Side-chain replacements in a minibinder against UPF0102 protein WM2015_2230

The binder covers a surface formed mainly by the target's N-terminal helix and a loop near its C-terminus, where exposed leucines lie among charged and polar side chains. The target is the UPF0102 protein WM2015_2230 from Pseudomonadota, possibly a single domain of it.

Target sequence: MSTLRARLGEAGEREAETYLIGQGLKLVDRNYRCRAGEIDLVMLGRGEDEVEVLVFVEVRLRGAGAQVSALESVDEHKQRRLILAARHFLMEHPDWNEHPCRFDVIALDTASDRLRWVPDAFET

The starting design is a helical minibinder of 86 residues: SEEDEEEAAALVRTNQRISDAKALLREVAANPRDRAAMEADRETIEELYRAQEELMRSPRFRRLMRNPELRRNYFELMRLLRRLLR

Here is the predicted structure of the unmutated complex.
Amino acid sequence: MSTLRARLGEAGEREAETYLIGQGLKLVDRNYRCRAGEIDLVMLGRGEDEVEVLVFVEVRLRGAGAQVSALESVDEHKQRRLILAARHFLMEHPDWNEHPCRFDVIALDTASDRLRWVPDAFET
Amino acid sequence: SEEDEEEAAALVRTNQRISDAKALLREVAANPRDRAAMEADRETIEELYRAQEELMRSPRFRRLMRNPELRRNYFELMRLLRRLLR
Repeated sequence: MSTLRARLGEAGEREAETYLIGQGLKLVDRNYRCRAGEIDLVMLGRGEDEVEVLVFVEVRLRGAGAQVSALESVDEHKQRRLILAARHFLMEHPDWNEHPCRFDVIALDTASDRLRWVPDAFET
Repeated sequence: SEEDEEEAAALVRTNQRISDAKALLREVAANPRDRAAMEADRETIEELYRAQEELMRSPRFRRLMRNPELRRNYFELMRLLRRLLR
């Protein structure tokens, strides 16, 4: 059953989606899941020279009690799983496998005015 | 201007986030579940309360609070959180 924490997470994902749409990105998929992992949002953005870029987004909630930093080892594991999930997405959607890709992070404070968008957050 | 549009967007975003949090908290309070689930929700409510108290120290948030609708909505959220933690 859905806890308050899980429901706040879902609300945070919708806020991140609305924000990115307001920045000119288009929604491609939500909550993509495969055996390797999951992707919170898949968006279509624009890079240099107006080239379309497929953007895989991780949404994180920040707060006094919901600390992402307390999960540093999980963060490295999470990055690997996100990358693997992105590969699975591309295999299932061959129309996208010619597009350049990047990974972005959206960090939200719980019930606050802060949203931080970190484009191209993963090096590989 | 772009600054005015950005400030207005931040105000709308923040106000909507507060309204959504209030709605979720009311829904959870109205739908009792088993003791373990209720205890986990209480821990989350405590975390939210502490986060909101810390937010009042932010000069940027205090600037947004000049808007009377946002200020009213925020204090309604705070009253709800205090009530749920009694």

Every structure and every verdict on binding here comes from computation, with no experiment behind it.

At the start, the binder's first two helices gather around target Leu4. Binder Glu27, Glu47, Arg17 and Arg60 form salt bridges with target Arg7, Arg5, Glu15 and Asp113, respectively. Each step is compared with the working design, the best so far, and only helpful changes are carried forward.

Step 1 combines Leu25Tyr in helix 1, where the leucine rests against target Leu4, with Glu47Asn in helix 2, where the glutamate pairs with target Arg5. The pair is predicted to be harmful. The binder can no longer be placed reliably. Crowding by the ring or loss of the charge could be responsible.

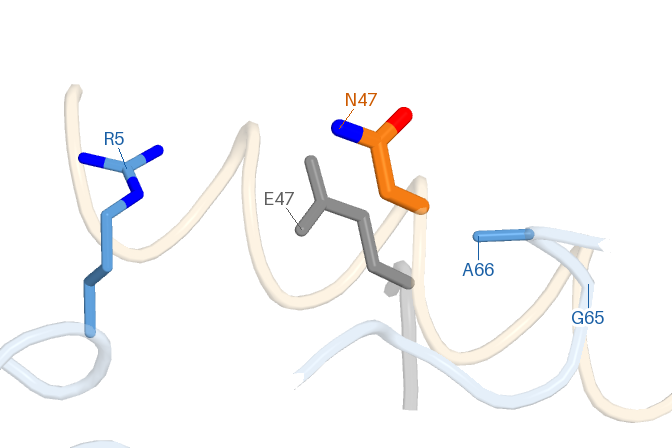
Glu47Asn near target Arg5, Gly65 and Ala66, with the old side chain gray, the new one orange and target residues blue. Dashes in these pictures mark polar contacts in a single prediction; the text counts only contacts that most of the models share.

Step 2, Leu55Phe, changes a helix 2 residue that lies against target Ser112. It is predicted to be harmless, with no real gain. The ring keeps that contact, apparently offering little beyond what leucine supplies.

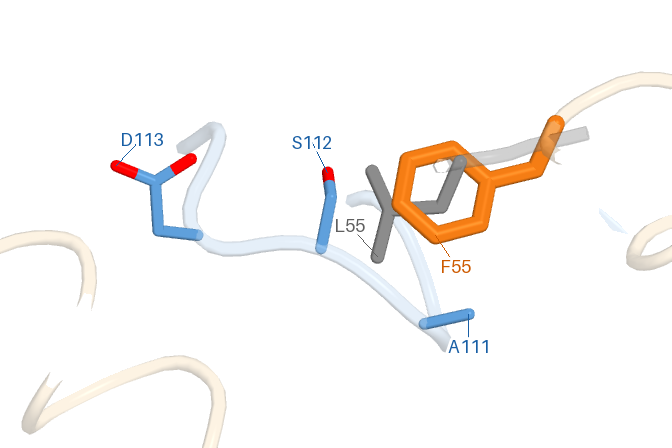
Leu55Phe beside target Ala111, Ser112 and Asp113.

Step 3 is Ile18Tyr, at a helix 1 position with no lasting target contact. The replacement is predicted to be very helpful and enters the working design. Tyrosine makes no steady contact either, but binder Arg13 gains a hydrogen bond to the backbone of target Asp113, while binder Thr44 and Ala51 meet target Arg5 and Thr110. The effect seems indirect, perhaps through how the binder's helices sit together.

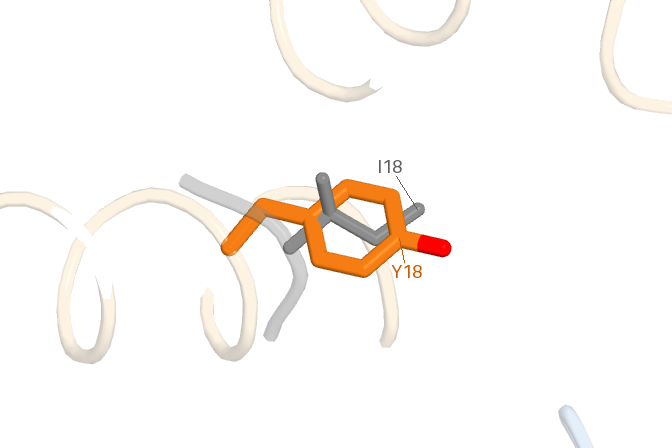
Ile18Tyr, with no target residue near enough to draw.

In step 4, Leu55Gln puts an amide where leucine now touches target Ala111 and Ser112. The change is predicted to be harmless, and leucine stays. Glutamine reaches both residues, suggesting that this site does not require a hydrophobic group.

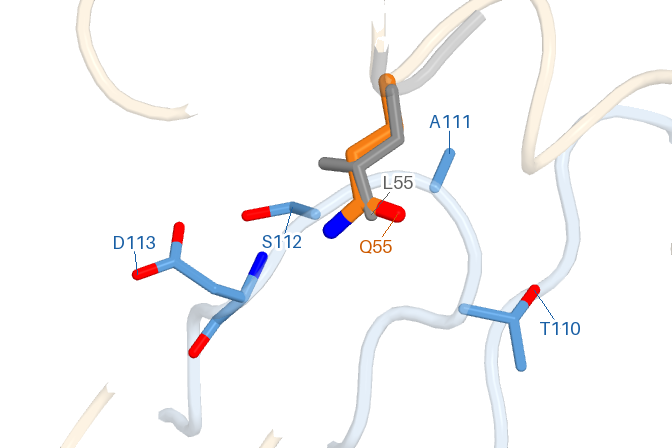
Leu55Gln alongside target Thr110 through Asp113.

Step 5 joins Ala10Lys in helix 1 to Thr44Glu in helix 2. The alanine grazes target Asp113; the threonine contacts target Leu4 and Arg5 and hydrogen-bonds to the latter. Together they are predicted to be very harmful, and no dependable complex emerges. A longer, charged side chain may fit poorly beside target Leu4, though the lysine could contribute.

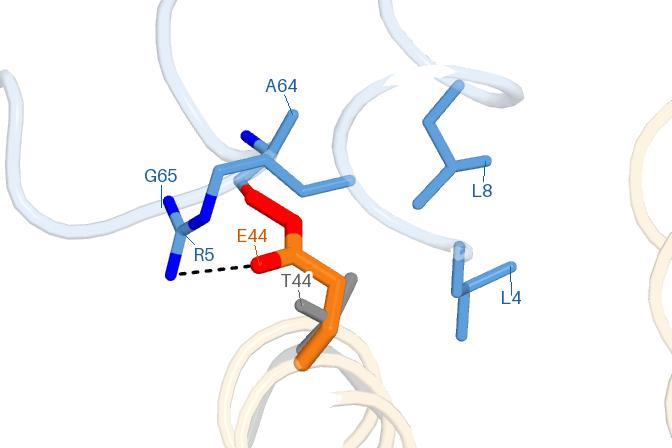
Thr44Glu among target Leu4, Arg5 and Leu8.

Step 6 makes Glu27Met, in the helix 1 partner of target Arg7, and Arg33Ala, in a loop residue that brushes target Ser2, Thr3 and Leu4. This combination is predicted to be harmful. Methionine only skims target Arg7, and alanine has no lasting contact. The missing salt bridge is a plausible cause, but neither replacement is tested alone.

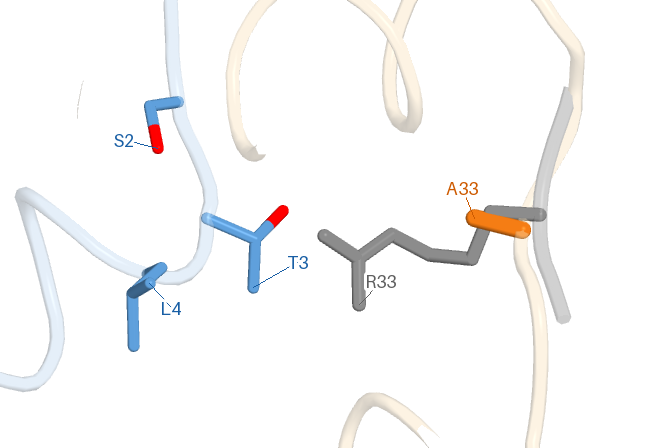
Arg33Ala near target Ser2, Thr3 and Leu4.

Step 7 pairs Leu55Tyr with Arg60Trp. The leucine touches target Ala111 and Ser112, while the arginine, in helix 3, bridges to target Asp113 close to the like charge of target Arg114. The result is predicted to be harmful. Tyrosine retains target Ala111 and tryptophan lies against target Arg114, but the bridge goes, along with contacts made by binder Arg13 and Ala51. These losses may outweigh a new bridge from binder Glu54 to target Arg62.

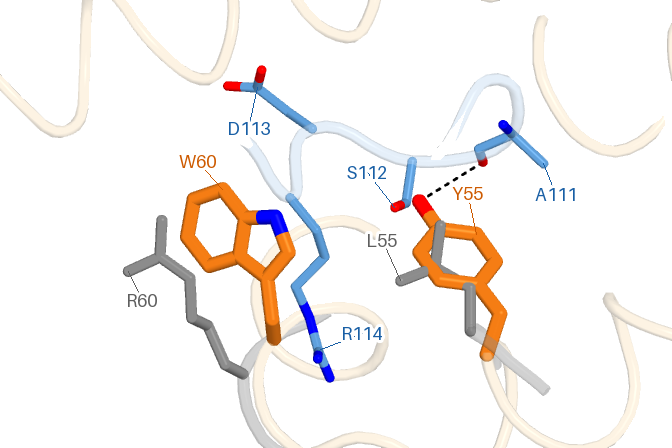
Leu55Tyr and Arg60Trp by target Ala111 through Arg114, with the old binder laid onto the new pose.

Step 8, Ile45Trp, enlarges a helix 2 residue in contact with target Leu4. It is predicted to be very harmful, leaving the binder without a convincing placement. The indole is probably too large for the space around that leucine.

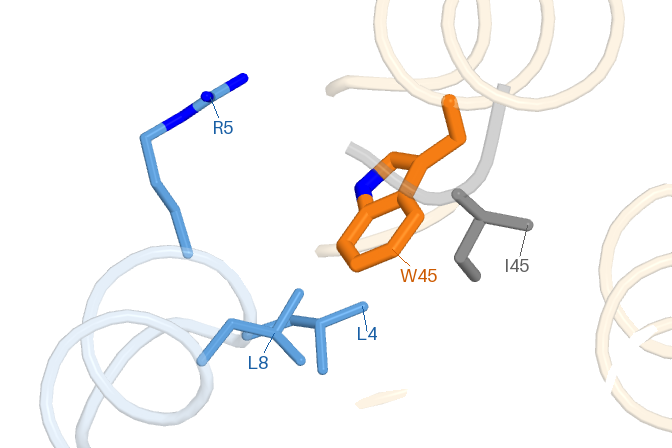
Ile45Trp laid onto the earlier pose, with target Leu4, Arg5 and Leu8.

Step 9 is Leu24Arg, where helix 1 presses against target Arg7 and Leu8. Arginine is predicted to be very harmful. No trustworthy pose results, plausibly because it trades hydrophobic packing for a positive charge beside another arginine.

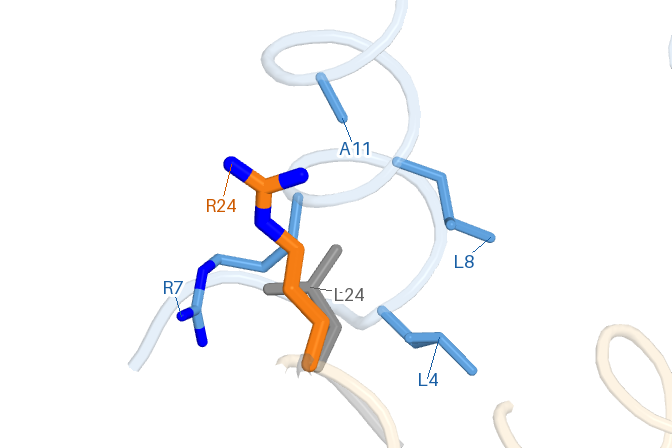
Leu24Arg laid onto the earlier pose, with target Leu4, Arg7, Leu8 and Ala11.

In step 10, Thr14Gly removes a helix 1 side chain that just reaches target Asp113. The removal is predicted to be harmful. The glancing contact persists, but binder Arg60 and Leu64 stop packing against that aspartate, although binder Arg17 starts to. Glycine may loosen the helix and disturb its neighbours.

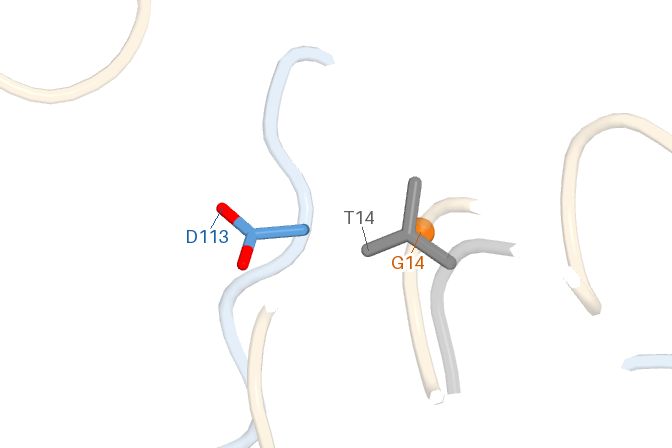
Thr14Gly next to target Asp113.

Step 11, Leu24Val, shortens the side chain lying against target Arg7 and Leu8. Valine is predicted to be harmless but no improvement, so it is not kept. Both contacts survive, suggesting that a smaller aliphatic group suffices.

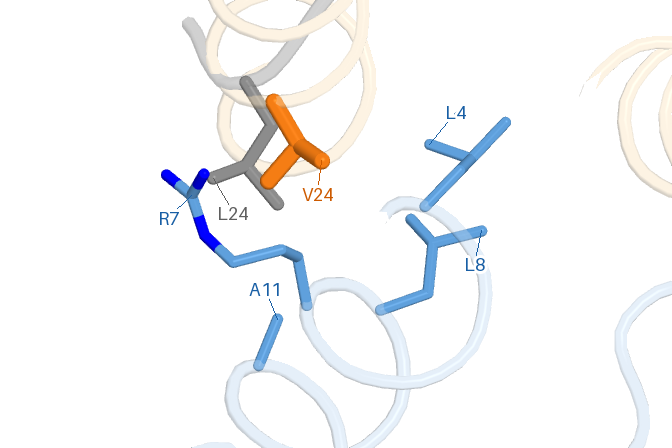
Leu24Val facing target Leu4, Arg7, Leu8 and Ala11.

Step 12 makes Ala51Gln, where helix 2 meets target Thr110 and Ala111. This is predicted to be very harmful. Glutamine only brushes those residues and target Gly63, and binder Gln52 loses its hydrogen bond to the backbone of target Thr110. The longer side chain probably holds the helix away from the loop.

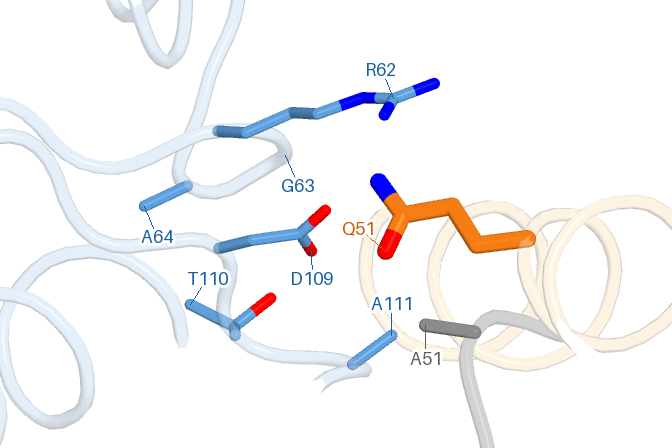
Ala51Gln with target Arg62 through Ala64 and Asp109 through Ala111.

Step 13, Leu24Ile, moves the branch point of the side chain contacting target Arg7 and Leu8. Isoleucine is predicted to be helpful and joins the working design. Its partners are unchanged, so the contacts do not explain the gain. It may fit better than leucine while retaining bulk that valine lacks and avoiding arginine's charge.

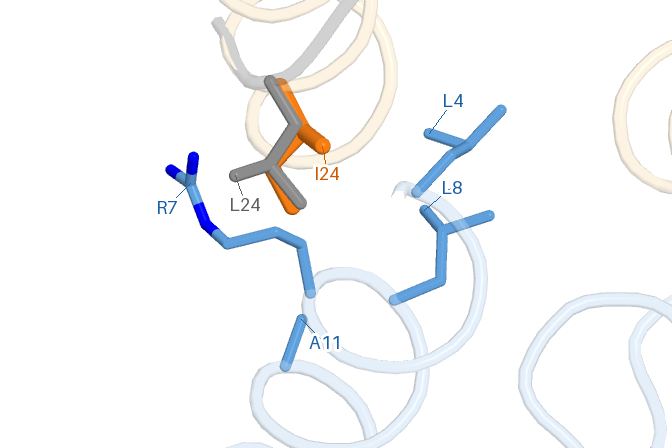
Leu24Ile facing target Leu4, Arg7, Leu8 and Ala11.

Step 14 is Asn31Tyr, at a loop position with no regular partner on the target. It is predicted to be harmless, and the working design stands. Tyrosine finds no partner either, which probably explains the indifference.

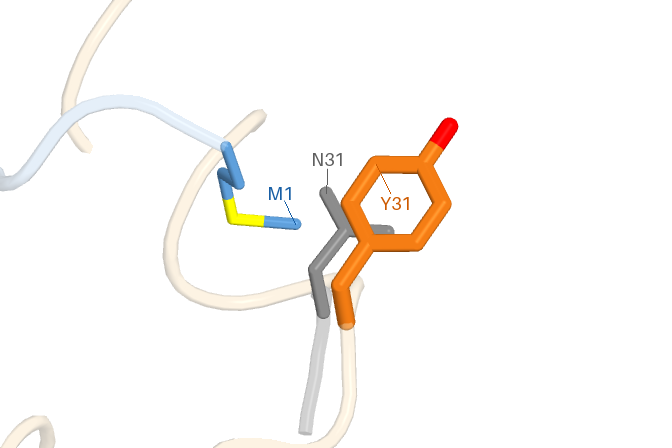
Asn31Tyr with target Met1.

In step 15, Leu25Val trims a helix 1 contact with target Leu4. The trim is predicted to be very harmful. Valine scarcely reaches the leucine, and binder Ala51 and Gln52 lose contacts with target Thr110. Reach here seems to help seat the whole binder.

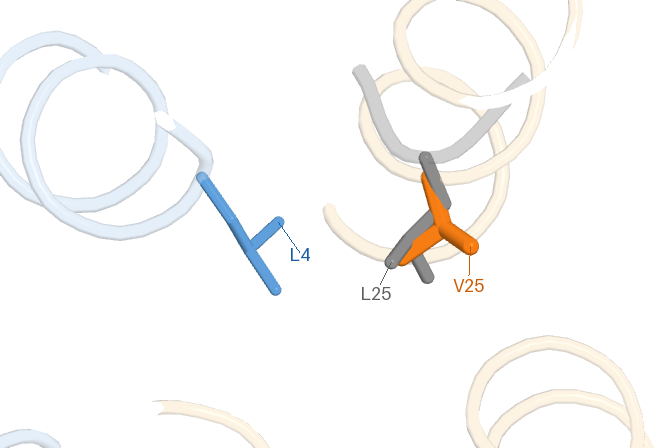
Leu25Val opposite target Leu4.

Step 16 combines Arg17Ala in helix 1 with Ala40Glu in helix 2. The arginine bridges to target Glu15 and hydrogen-bonds to the backbone of target Asp109 and Ser112; the alanine has no steady contact. The pair is predicted to be helpful, and both are carried forward. The pose shifts: binder Ala17 only grazes target Glu15 and Arg114, while binder Glu40 bridges to target Arg5. Binder Arg13, Thr14 and Glu47 gain packing against target Tyr19, Arg114 and Gly63, respectively. The benefit could come from the new bridge, the room left by arginine, or both.

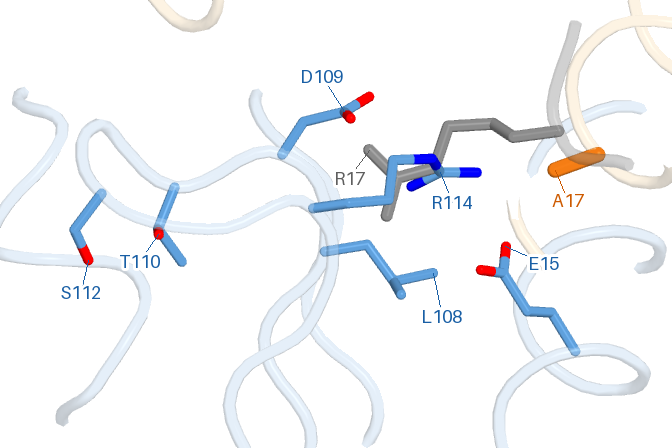
Arg17Ala near target Glu15, Asp109, Ser112 and Arg114.

Step 17, Asp41Leu, changes a helix 2 residue that sits against target Leu4. It is predicted to be very harmful, and the binder's position becomes uncertain. Although leucine might seem a natural partner, aspartate's size or polarity may better suit the exposed backbone at the start of the target helix.

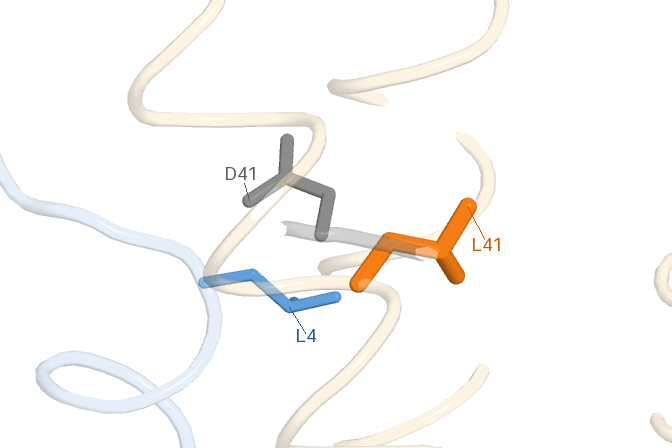
Asp41Leu laid onto the earlier pose, with target Leu4.

Step 18 makes Thr14Asp, where threonine now rests on target Arg114. The acid is predicted to be very harmful. It touches that arginine without forming a salt bridge. Binder Arg60 gains a bridge to target Asp109 but approaches the like charge of target Arg114, binder Leu55 loses loop contacts, and binder Glu40 lets go of target Arg5. Since glycine also fares poorly, threonine's shape or its smaller cost to the helix may matter.

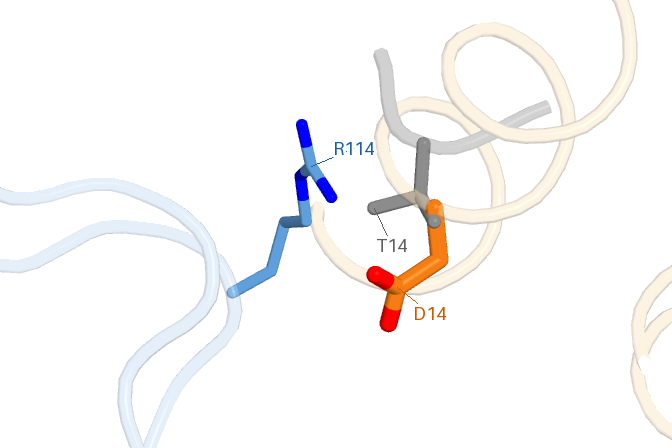
Thr14Asp beside target Arg114.

Step 19 is Arg50Gly, at a helix 2 residue in slight contact with target Arg62. Glycine is predicted to be very harmful. It has no steady contact, and binder Glu40 loses its bridge to target Arg5, binder Glu47 its packing on target Gly63, and binder Gln52 its hydrogen bond to target Asp109. Such scattered losses suggest a less stable helix.

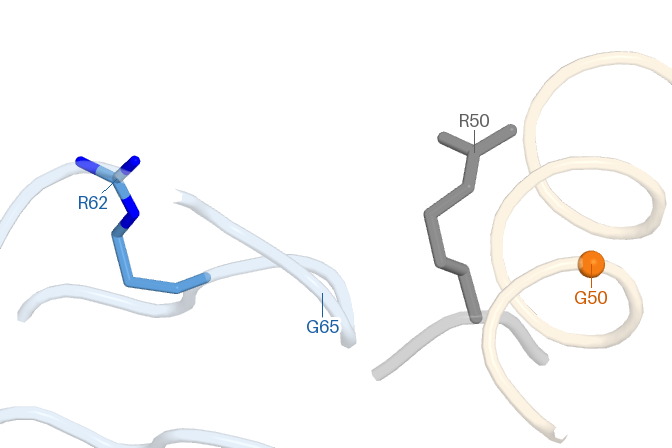
Arg50Gly near target Arg62 and Gly65.

The best design overall carries Arg17Ala, Ile18Tyr, Leu24Ile and Ala40Glu. Its interface is confidently modelled and predicted to be far better than the starting one.

Final sequence: SEEDEEEAAALVRTNQAYSDAKAILREVAANPRDRAAMEEDRETIEELYRAQEELMRSPRFRRLMRNPELRRNYFELMRLLRRLLR

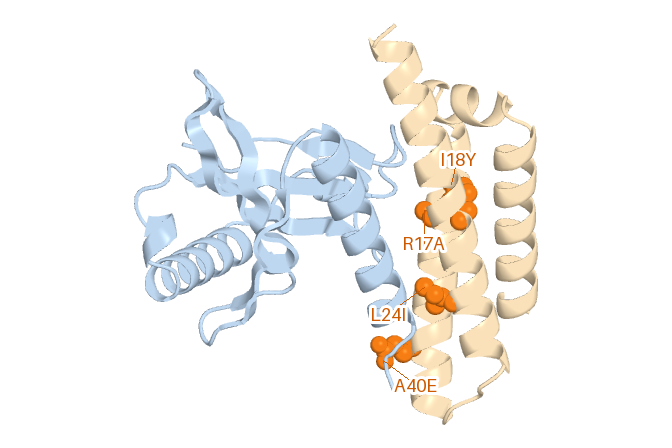
The final complex, with the target pale blue, the binder pale orange and side chains that differ from the start as orange spheres.

The predictions favor a binder that fits closely around target Leu4, using Leu25, Asp41, Thr44 and Ile45, and sets a medium aliphatic residue, best of those tried Ile24, against target Arg7 and Leu8. Around this core, binder acids meet target arginines: Glu27 with Arg7, Glu40 and Glu47 with Arg5, and Glu54 with Arg62. Binder Arg13 and Arg60 answer target Glu15 and Asp113. Within the binder, the predictions also favor a small residue at 51, threonine at 14, tyrosine at 18 despite its lack of steady contact, and Ala17 together with Glu40, while positions 31 and 55 tolerate the single replacements tried. They disfavor crowding or shortening the side chains around target Leu4, making position 41 hydrophobic, putting a positive charge at 24 or an acid at 14, and introducing glycine into the interface helices.